The target is a helix-turn-helix protein from Coriobacteriia: MNHADLIVARIERARQDRGISVAELARRMGVDRKRLWYVLNGQRSMRVDEFVRLCAVLNMGLGCFLTKEMATELAEARKRTVEEYGTGEPLAPLWFQ

The starting antibody Fv, with its heavy chain (HC) and light chain (LC) each numbered sequentially: VH: QVQLQESGPGLVKPSETLSLTCTVSGFSIKEGQWHWVRQAPGKGLEWLGVIMGVSNTFYNTPFTSRLTISVDTSKNQFSLKLSSVTAADTAVYYCARMDEDEIDHWGQGTLVTVSS VL: EIVLTQSPDFQSVTPKEKVTITCRASQSIGSDLHWYQQKPDQSPKLLIKHASTLVSGIPSRFSGSGSGTDFTLTINSLEAEDAATYYCQQSYIVPYTFGQGTKLEIK

Folding the sequences together gives this model.
């Protein structure tokens, strides 16, 4: 199973846990209901803009999609970035302002 | 042409594990939602669970501790295991495919009797 | 869990008459309701999807209506081959659930 499949599975589980219908989710995202079902079923690839909208509607942070192994790798990658280039200023989250 | 066919033992002893396999032709098992539904003799339909994307499973509440649904992609099959069965688990078991959110293909069903 | 309650449980009907079967959901499910026909010793067969969409190959005498909590399956001119048990099923949220069934017989 690749990580894209994991992301889809966790989004579908979150949708189910929150009790939001696919029809309502599609309406909030401005996408076709049939397309959204096929994305959630694994029959169509999720677009990057759809991923962002799904996370926003479902209130999911990027941490929701990490395995333990990925979190370790990302922590090491961030450490090397800080050591080489210093700490950059965090981007202000657009949805918080 | 899509076809689903259940197979497995028709008689299972109490406390043992009921095990069924659904063979799928005409569609890749890697795509879509694959369901198990059962029907006790003379009774209505009962949804047991689904597997989607080969590993994402949702089970009906009474079965969460006893039910496992899995996929064998090399054989284009999905399976049901129901542990610790009793006479209440006697039913016709159907495998089914869901395209969008409606079940559009059903297997022919197989009767499983739980008896000593 | 969303409970679907069908009415009536059983109906004996004269050929060519109009038949109405209702399904009531314990909470709003939008249009995420489907109707199945099951003849004796056969697998269920999809008739209507998303409350009102007739499936290709199903006779036009079948129709569905409703949204929210109240749904109806209608057979406008009953034929002998329509003797079966009819089930509604919701796909709004897991666990998916079926109504208890409505058995139609021909007088």
């Amino acid at each position: 199973m690749n990580h894209a499949d994991l992301i889809v599975a966790r989004i579908e589980r979150a949708r189910q846990d929150r009790g939001i219908s696919v029809a309502e989710l599609a309406r909030r995202m401005g996408v076709d209901r049939k397309r959204l079902w096929y994305v959630l079923n694994g029959q169509r690839s999720m677009r990057v803009d759809e991923f962002v909208r799904l996370c926003a509607v479902l209130n999911m942070g990027l941490g929701c999609f990490l395995t333990k192994e990925m979190a370790t790798e990302l922590a090491e990658a961030r450490k090397r970035t800080v050591e080489e280039y210093g700490t950059g200023e965090p981007l202000a989250p657009l949805w918080f302002q | 042409q899509v076809q689903l066919q259940e197979s497995g033992p028709g008689l299972v002893k109490p406390s043992e594990t009921l095990s069924l396999t659904c063979t799928v032709s005409g569609f890749s098992i890697k795509e879509g939602q694959w369901h198990w539904v059962r029907q006790a003799p003379g009774k209505g339909l009962e949804w047991l669970g689904v597997i989607m994307g080969v590993s994402n499973t949702f089970y009906n509440t009474p079965f969460t501790s006893r039910l496992t649904i899995s996929v064998d992609t090399s054989k284009n099959q999905f399976s049901l295991k129901l542990s610790s069965v009793t006479a209440a688990d006697t039913a016709v078991y159907y495998c089914a495919r869901m395209d969008e959110d409606e079940i559009d293909h059903w297997g022919q069903g197989t009767l499983v009797t739980v008896s000593s | 869990e969303i409970v679907l309650t069908q009415s009536p449980d059983f109906q004996s009907v004269t050929p060519k008459e109009k038949v109405t079967i209702t399904c009531r959901a314990s909470q709003s499910i939008g249009s995420d309701l489907h109707w199945y026909q099951q003849k004796p010793d056969q697998s269920p067969k999809l008739l209507i999807k998303h409350a009102s969409t007739l499936v290709s190959g199903i006779p036009s005498r079948f129709s569905g209506s409703g949204s929210g909590t109240d749904f109806t399956l209608t057979i406008n001119s009953l034929e002998a081959e329509d003797a079966a048990t009819y089930y509604c099923q919701q796909s709004y949220i897991v666990p998916y659930t079926f109504g208890q069934g409505t058995k139609l017989e021909i007088k």

All structures and binding changes here are computed predictions, and none is confirmed by measurement.

## Variant 1: HC E31D

If you make HC E31D in this binder, predicted binding drops sharply. In the starting design, our baseline, HC Glu31 of CDR-H1 rests against target Gln43. Aspartate keeps the charge but is one methylene shorter, and the variant has no reliably modelled binding position. Lost reach may be responsible.

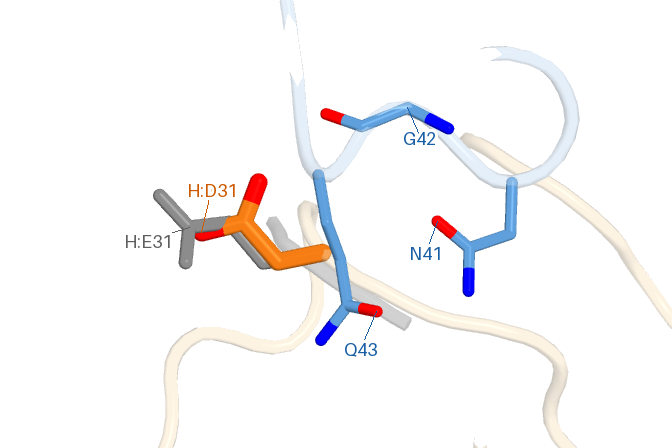
HC E31D, with the old side chain in gray, the new one in orange, and target Asn41, Gly42 and Gln43 in blue. Only one of the repeated predictions is pictured each time, with dashes for its possible hydrogen bonds; the discussion ignores those that don't recur across predictions.

## Variant 2: HC N56R and LC H50D

The HC N56R, LC H50D mutant looks like a large step backward in predicted binding. In the baseline, HC Asn56 (CDR-H2) touches target Ala9 and hydrogen-bonds to Arg13, while LC His50 (CDR-L2) lies against target Arg33 and hydrogen-bonds to it. The new contacts are uncertain. Arginine near target Arg13 could be crowded or repelled, but neither mutation can be blamed alone.

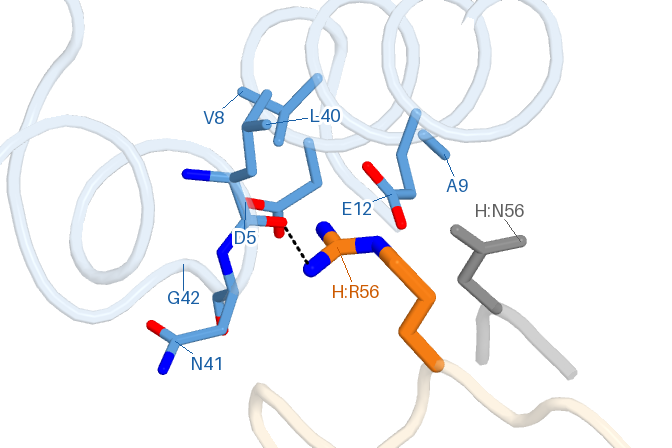
HC N56R near target Val8, Ala9 and Glu12.

## Variant 3: HC E31R

Against the baseline, HC E31R loses on predicted affinity. The glutamate beside target Gln43 becomes a long, positive side chain, and no dependable complex emerges. Reversing the charge costs less than shortening the side chain does, which suggests that charge alone does not govern this position.

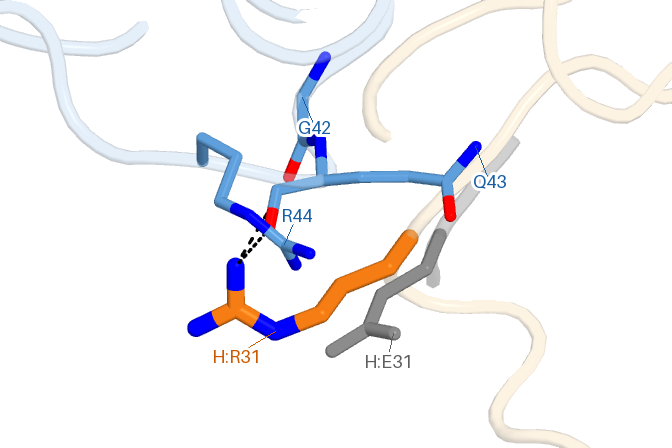
HC E31R beside target Gly42, Gln43 and Arg44.

## Variant 4: HC G32N

HC G32N: a much worse binder, by prediction. HC Gly32 in CDR-H1 only grazes target Asn41 and Gln43, and the asparagine variant cannot be placed with confidence. Glycine may matter despite its faint contact, because it fits tight spaces and permits unusual backbone angles.

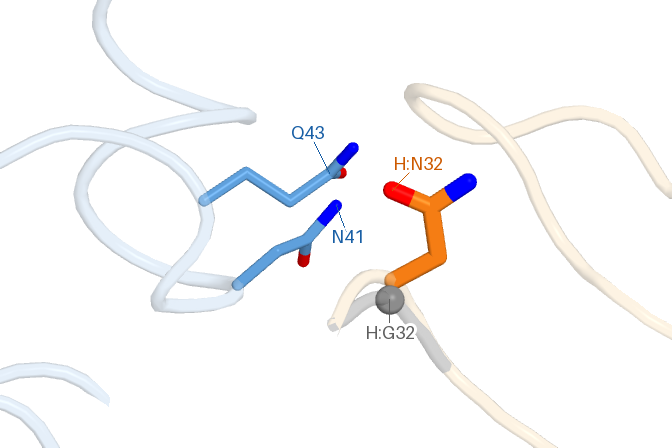
HC G32N laid onto the baseline's pose, with target Asn41 and Gln43.

## Variant 5: LC Y92H and LC I93R

Introduced into the baseline, LC Y92H and I93R produce a large loss in predicted binding. In CDR-L3, Tyr92 normally leans on target Ser21, and LC Ile93 on target Gln16 and Gly19. A smaller ring and a long, charged chain may disrupt this packing, though the modelled complex is too uncertain to show how.

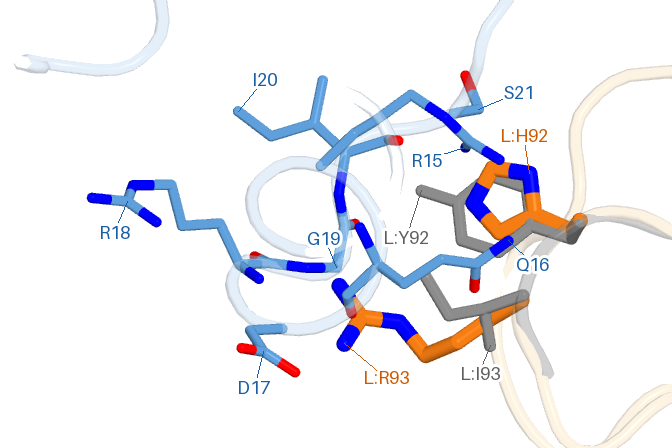
LC Y92H and I93R laid onto the baseline's pose, near target Gln16, Gly19 and Ser21.

## Variant 6: HC N56Y

The computed affinity of HC N56Y trails far behind that of the baseline. A bulky ring replaces the compact amide that meets target Ala9 and Arg13, leaving no convincing binding arrangement. This mutation stands alone, so the loss belongs to HC position 56, where space is probably limited.

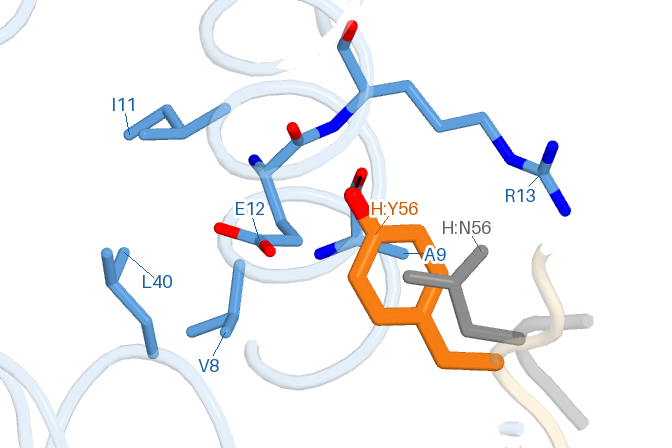
HC N56Y near target Ala9, Glu12 and Arg13.

## Variant 7: HC E100Q and LC I93Y

If you make HC E100Q and LC I93Y together, expected binding falls steeply. HC Glu100 in CDR-H3 forms a salt bridge with target Arg33 and sits against Lys34 and Trp37. Glutamine removes that charge, while tyrosine adds bulk where LC Ile93 meets target Gln16 and Gly19. The resulting structure is unreliable, and either mutation could be responsible.

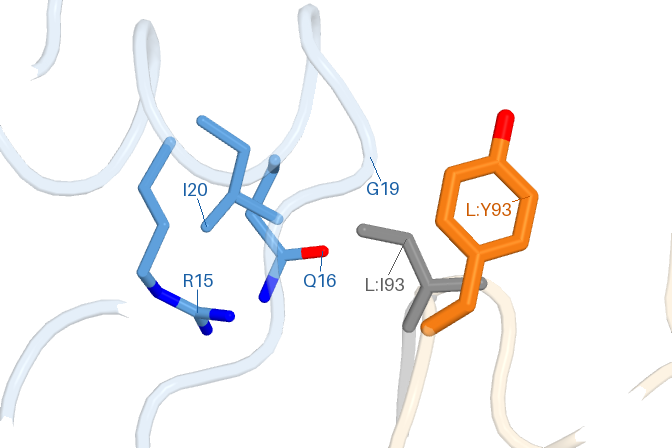
LC I93Y laid onto the baseline's pose, beside target Gln16 and Gly19.

## Variant 8: HC G32Q and HC N56Q

The HC G32Q, N56Q mutant looks like a major setback for predicted binding. It adds a side chain next to target Asn41 and Gln43 and lengthens the amide facing Ala9 and Arg13. Its contacts cannot be assigned. Crowding at either site would agree with variants 4 and 6.

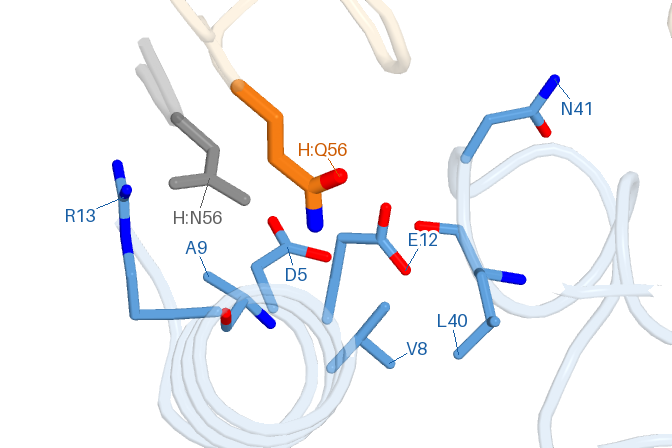
HC N56Q near target Ala9, Glu12 and Arg13.

## Variant 9: LC D32E

Against the baseline, LC D32E roughly ties on predicted affinity. LC Asp32 in CDR-L1 brushes target Ser21 and Arg33, while glutamate merely brushes Ala23, so the extra length seems to buy little. Hydrogen bonds to target Asn41 from HC Gln33 and the HC Asp99 backbone disappear without an evident net cost. The starting design remains the baseline.

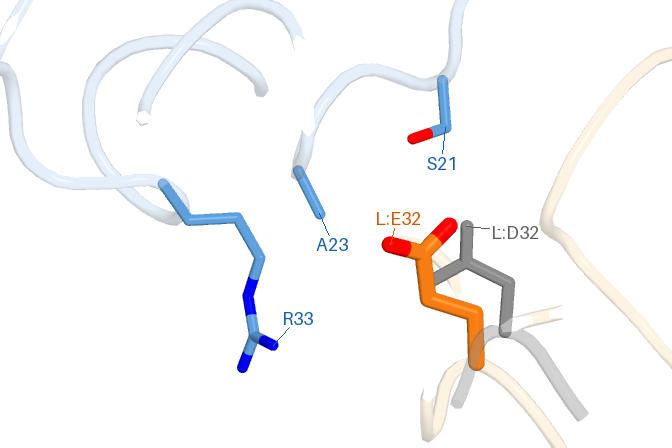
LC D32E with target Ser21, Ala23 and Arg33.

## Variant 10: HC D101E

HC D101E: a better binder, as computed. This CDR-H3 residue lies against target Trp37 both before and after, but the surrounding contacts shift. HC Gln33 now also meets Trp37, and HC Glu100 moves its salt bridge from target Arg33 to Lys34 and gains a hydrogen bond to Tyr38. HC Asp99 loses its packing against target Tyr38 and its backbone hydrogen bond to Asn41.

The longer side chain may let the loop settle more favorably along this helix. HC D101E is carried forward into the baseline.

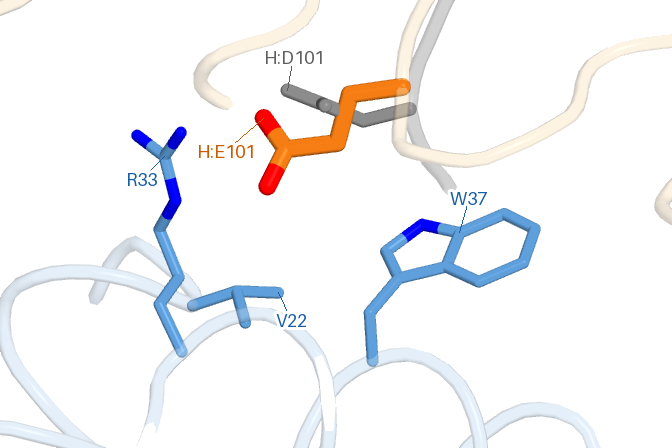
HC D101E with target Val22, Arg33 and Trp37.

## Variant 11: HC F58I

Introduced into the new baseline, HC F58I produces a heavy loss in modelled binding. HC Phe58 in CDR-H2 spreads across target Glu12, Arg13 and Gln16, whereas the isoleucine variant finds no well-defined placement. Long polar side chains have hydrocarbon stems, which a flat ring probably covers better than a smaller, branched group.

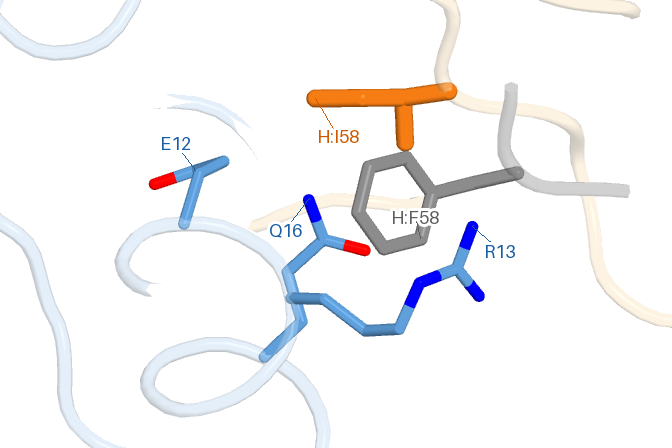
HC F58I facing target Glu12, Arg13 and Gln16.

## Variant 12: HC E101S

The predicted affinity of HC E101S falls far short of the baseline's. Serine gives up both the length and the charge of the glutamate resting on target Trp37, and its own contacts are unresolved. Glutamate's advantage over both aspartate and serine suggests that reach matters, perhaps helped by negative charge near target Arg33.

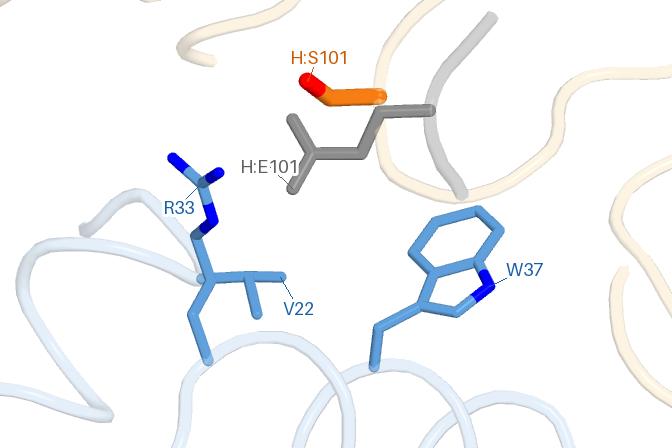
HC E101S with target Val22, Arg33 and Trp37.

## Variant 13: HC E100R

If you make HC E100R, predicted binding goes down a long way. In the baseline, HC Glu100 nestles against target Lys34 and Tyr38, with a salt bridge to the former and a hydrogen bond to the latter. Arginine yields no trustworthy complex, plausibly because it brings a large, positive group close to target Arg33 and Lys34.

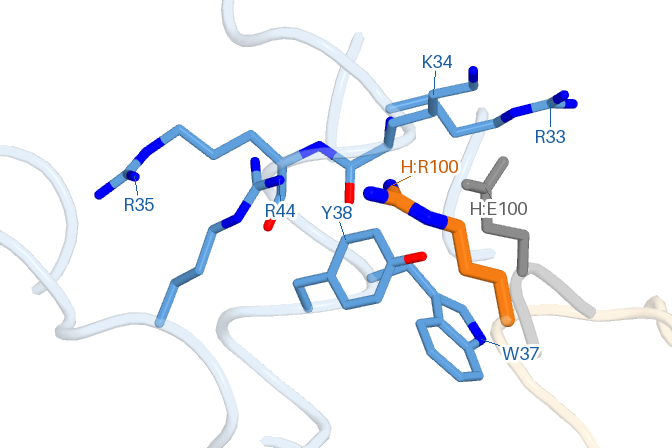
HC E100R laid onto the baseline's pose, near target Arg33, Lys34, Trp37 and Tyr38.

## Variant 14: LC I93T

The LC I93T mutant looks like a big step backward in computed binding. Threonine keeps isoleucine's branching but is smaller and more polar, and the variant's position on the target is uncertain. The fit against target Gln16 and Gly19 seems to need a medium-sized hydrophobic group, which is also consistent with variants 5 and 7.

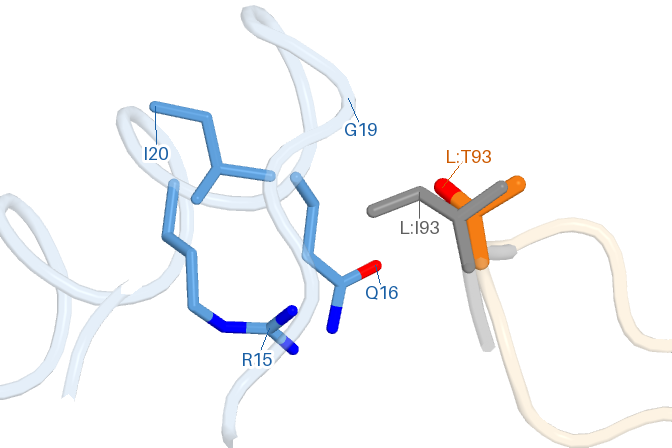
LC I93T beside target Gln16 and Gly19.

## Variant 15: HC G53A

Against the baseline, HC G53A wins on predicted affinity. HC Gly53 in CDR-H2 hardly reaches target Asn41, but with alanine the two backbones share a hydrogen bond. A methyl group cannot make that bond itself, so it probably helps by restricting the loop to a suitable shape. HC G53A joins D101E in the baseline.

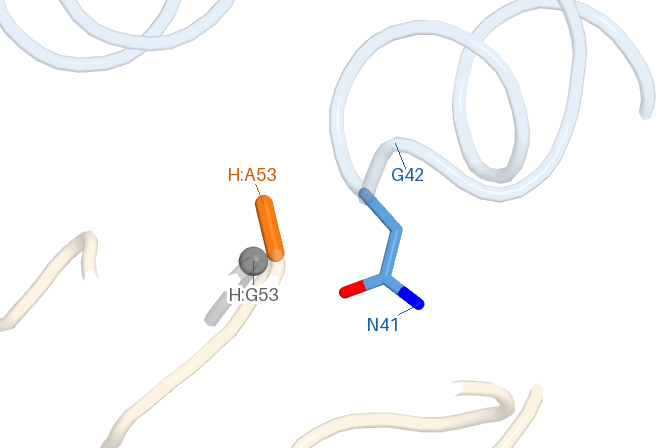
HC G53A next to target Asn41 and Gly42.

## Variant 16: HC N56I and HC D99E

HC N56I with D99E: essentially no change in predicted binding. In this baseline, HC Asn56 simply rests on target Ala9, and isoleucine does likewise. HC Glu99 in CDR-H3 keeps aspartate's hydrogen bond to target Tyr38 and adds packing there.

HC Ala53 also gains packing and backbone hydrogen bonding with target Asn41, and HC Val54 reaches target Asp5. These added contacts do not explain the tie, and neither mutation is kept.

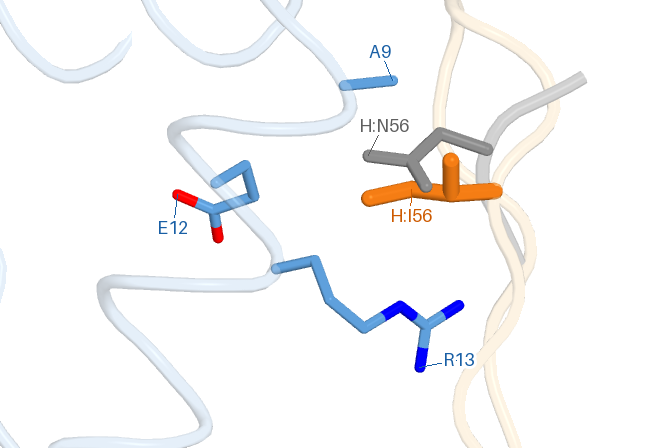
HC N56I with target Ala9, Glu12 and Arg13.

## Variant 17: HC V54I and HC E100P

Introduced into the baseline, HC V54I and E100P produce a gain in predicted binding. HC Val54 in CDR-H2 has no consistent partner, whereas the larger isoleucine reaches target Asp5, Val8 and Ala9. HC Pro100 gives up glutamate's salt bridge to target Lys34 and its contacts with Tyr38, but fits against Lys34 and Trp37 and forms a backbone hydrogen bond to Trp37.

Elsewhere, HC Met98 meets target Trp37, HC Ala53 gains packing and backbone hydrogen bonding with target Asn41, and HC Glu31 leaves target Gln43. Better hydrophobic coverage and a stiffer CDR-H3 could each contribute, but their effects cannot be separated. Both mutations enter the baseline.

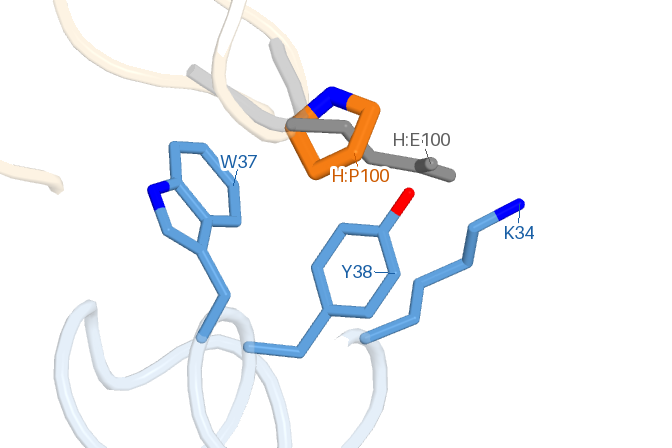
HC E100P with target Lys34, Trp37 and Tyr38.

## Variant 18: HC M52N

The expected affinity of HC M52N about equals that of the baseline. HC Met52 in CDR-H2 lies against target Glu12, while asparagine turns to Asn41. HC Ala53 loses its packing and a backbone hydrogen bond with target Asn41, but it and HC Ile54 now touch target Gly42, and HC Asn56 hydrogen-bonds to target Arg13. The exchanges appear to cancel, and methionine stays.

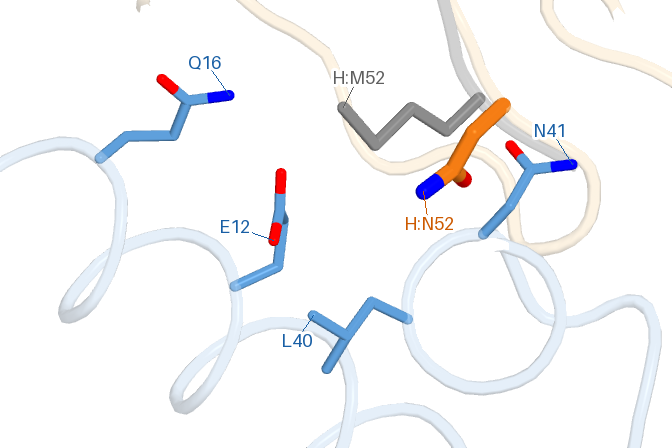
HC M52N among target Glu12, Gln16, Leu40 and Asn41.

## The final design and the target's preferences

The best design is variant 17, which carries HC G53A, V54I, E100P and D101E and is predicted to bind far better than the start.

Its sequence is: VH: QVQLQESGPGLVKPSETLSLTCTVSGFSIKEGQWHWVRQAPGKGLEWLGVIMAISNTFYNTPFTSRLTISVDTSKNQFSLKLSSVTAADTAVYYCARMDPEEIDHWGQGTLVTVSS VL: EIVLTQSPDFQSVTPKEKVTITCRASQSIGSDLHWYQQKPDQSPKLLIKHASTLVSGIPSRFSGSGSGTDFTLTINSLEAEDAATYYCQQSYIVPYTFGQGTKLEIK

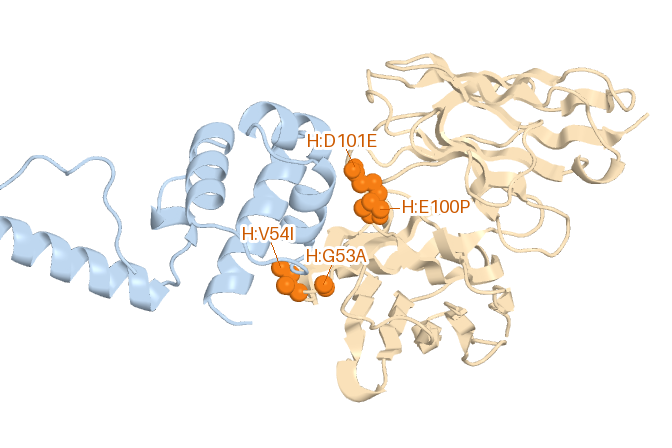
The whole final complex, with the target in pale blue, the binder in pale orange, and side chains that differ from the start as orange spheres.

The predictions favor a binder that gathers around target Trp37 and Asn41. HC Gln33 touches both, HC residues 98 to 101 pack against Trp37, and the backbones of HC Gly32 and Ala53 hydrogen-bond to Asn41. Small residues suit these last two positions: glycine at HC 32 and alanine at HC 53. An acidic side chain at HC 99 hydrogen-bonds to target Tyr38. Glutamate is preferred at HC 101, where it joins LC Asp32 in salt-bridging target Arg33 in the final model. HC 100 need not be charged, since proline is favored there when paired with HC Ile54.

Along the target's first helix and the loop that follows, the predictions favor hydrophobic cover. HC Ile54 lies over target Val8 and Ala9, the ring of HC Phe58 over target Glu12, Arg13 and Gln16, and LC Ile93 against target Gln16 and Gly19, flanked by LC Tyr92 and Val94.

They disfavor arginine at HC 100, aspartate or arginine at HC 31, enlarging HC Gly32, a bulky ring at HC 56, and shrinking HC Phe58, HC Glu101 or LC Ile93.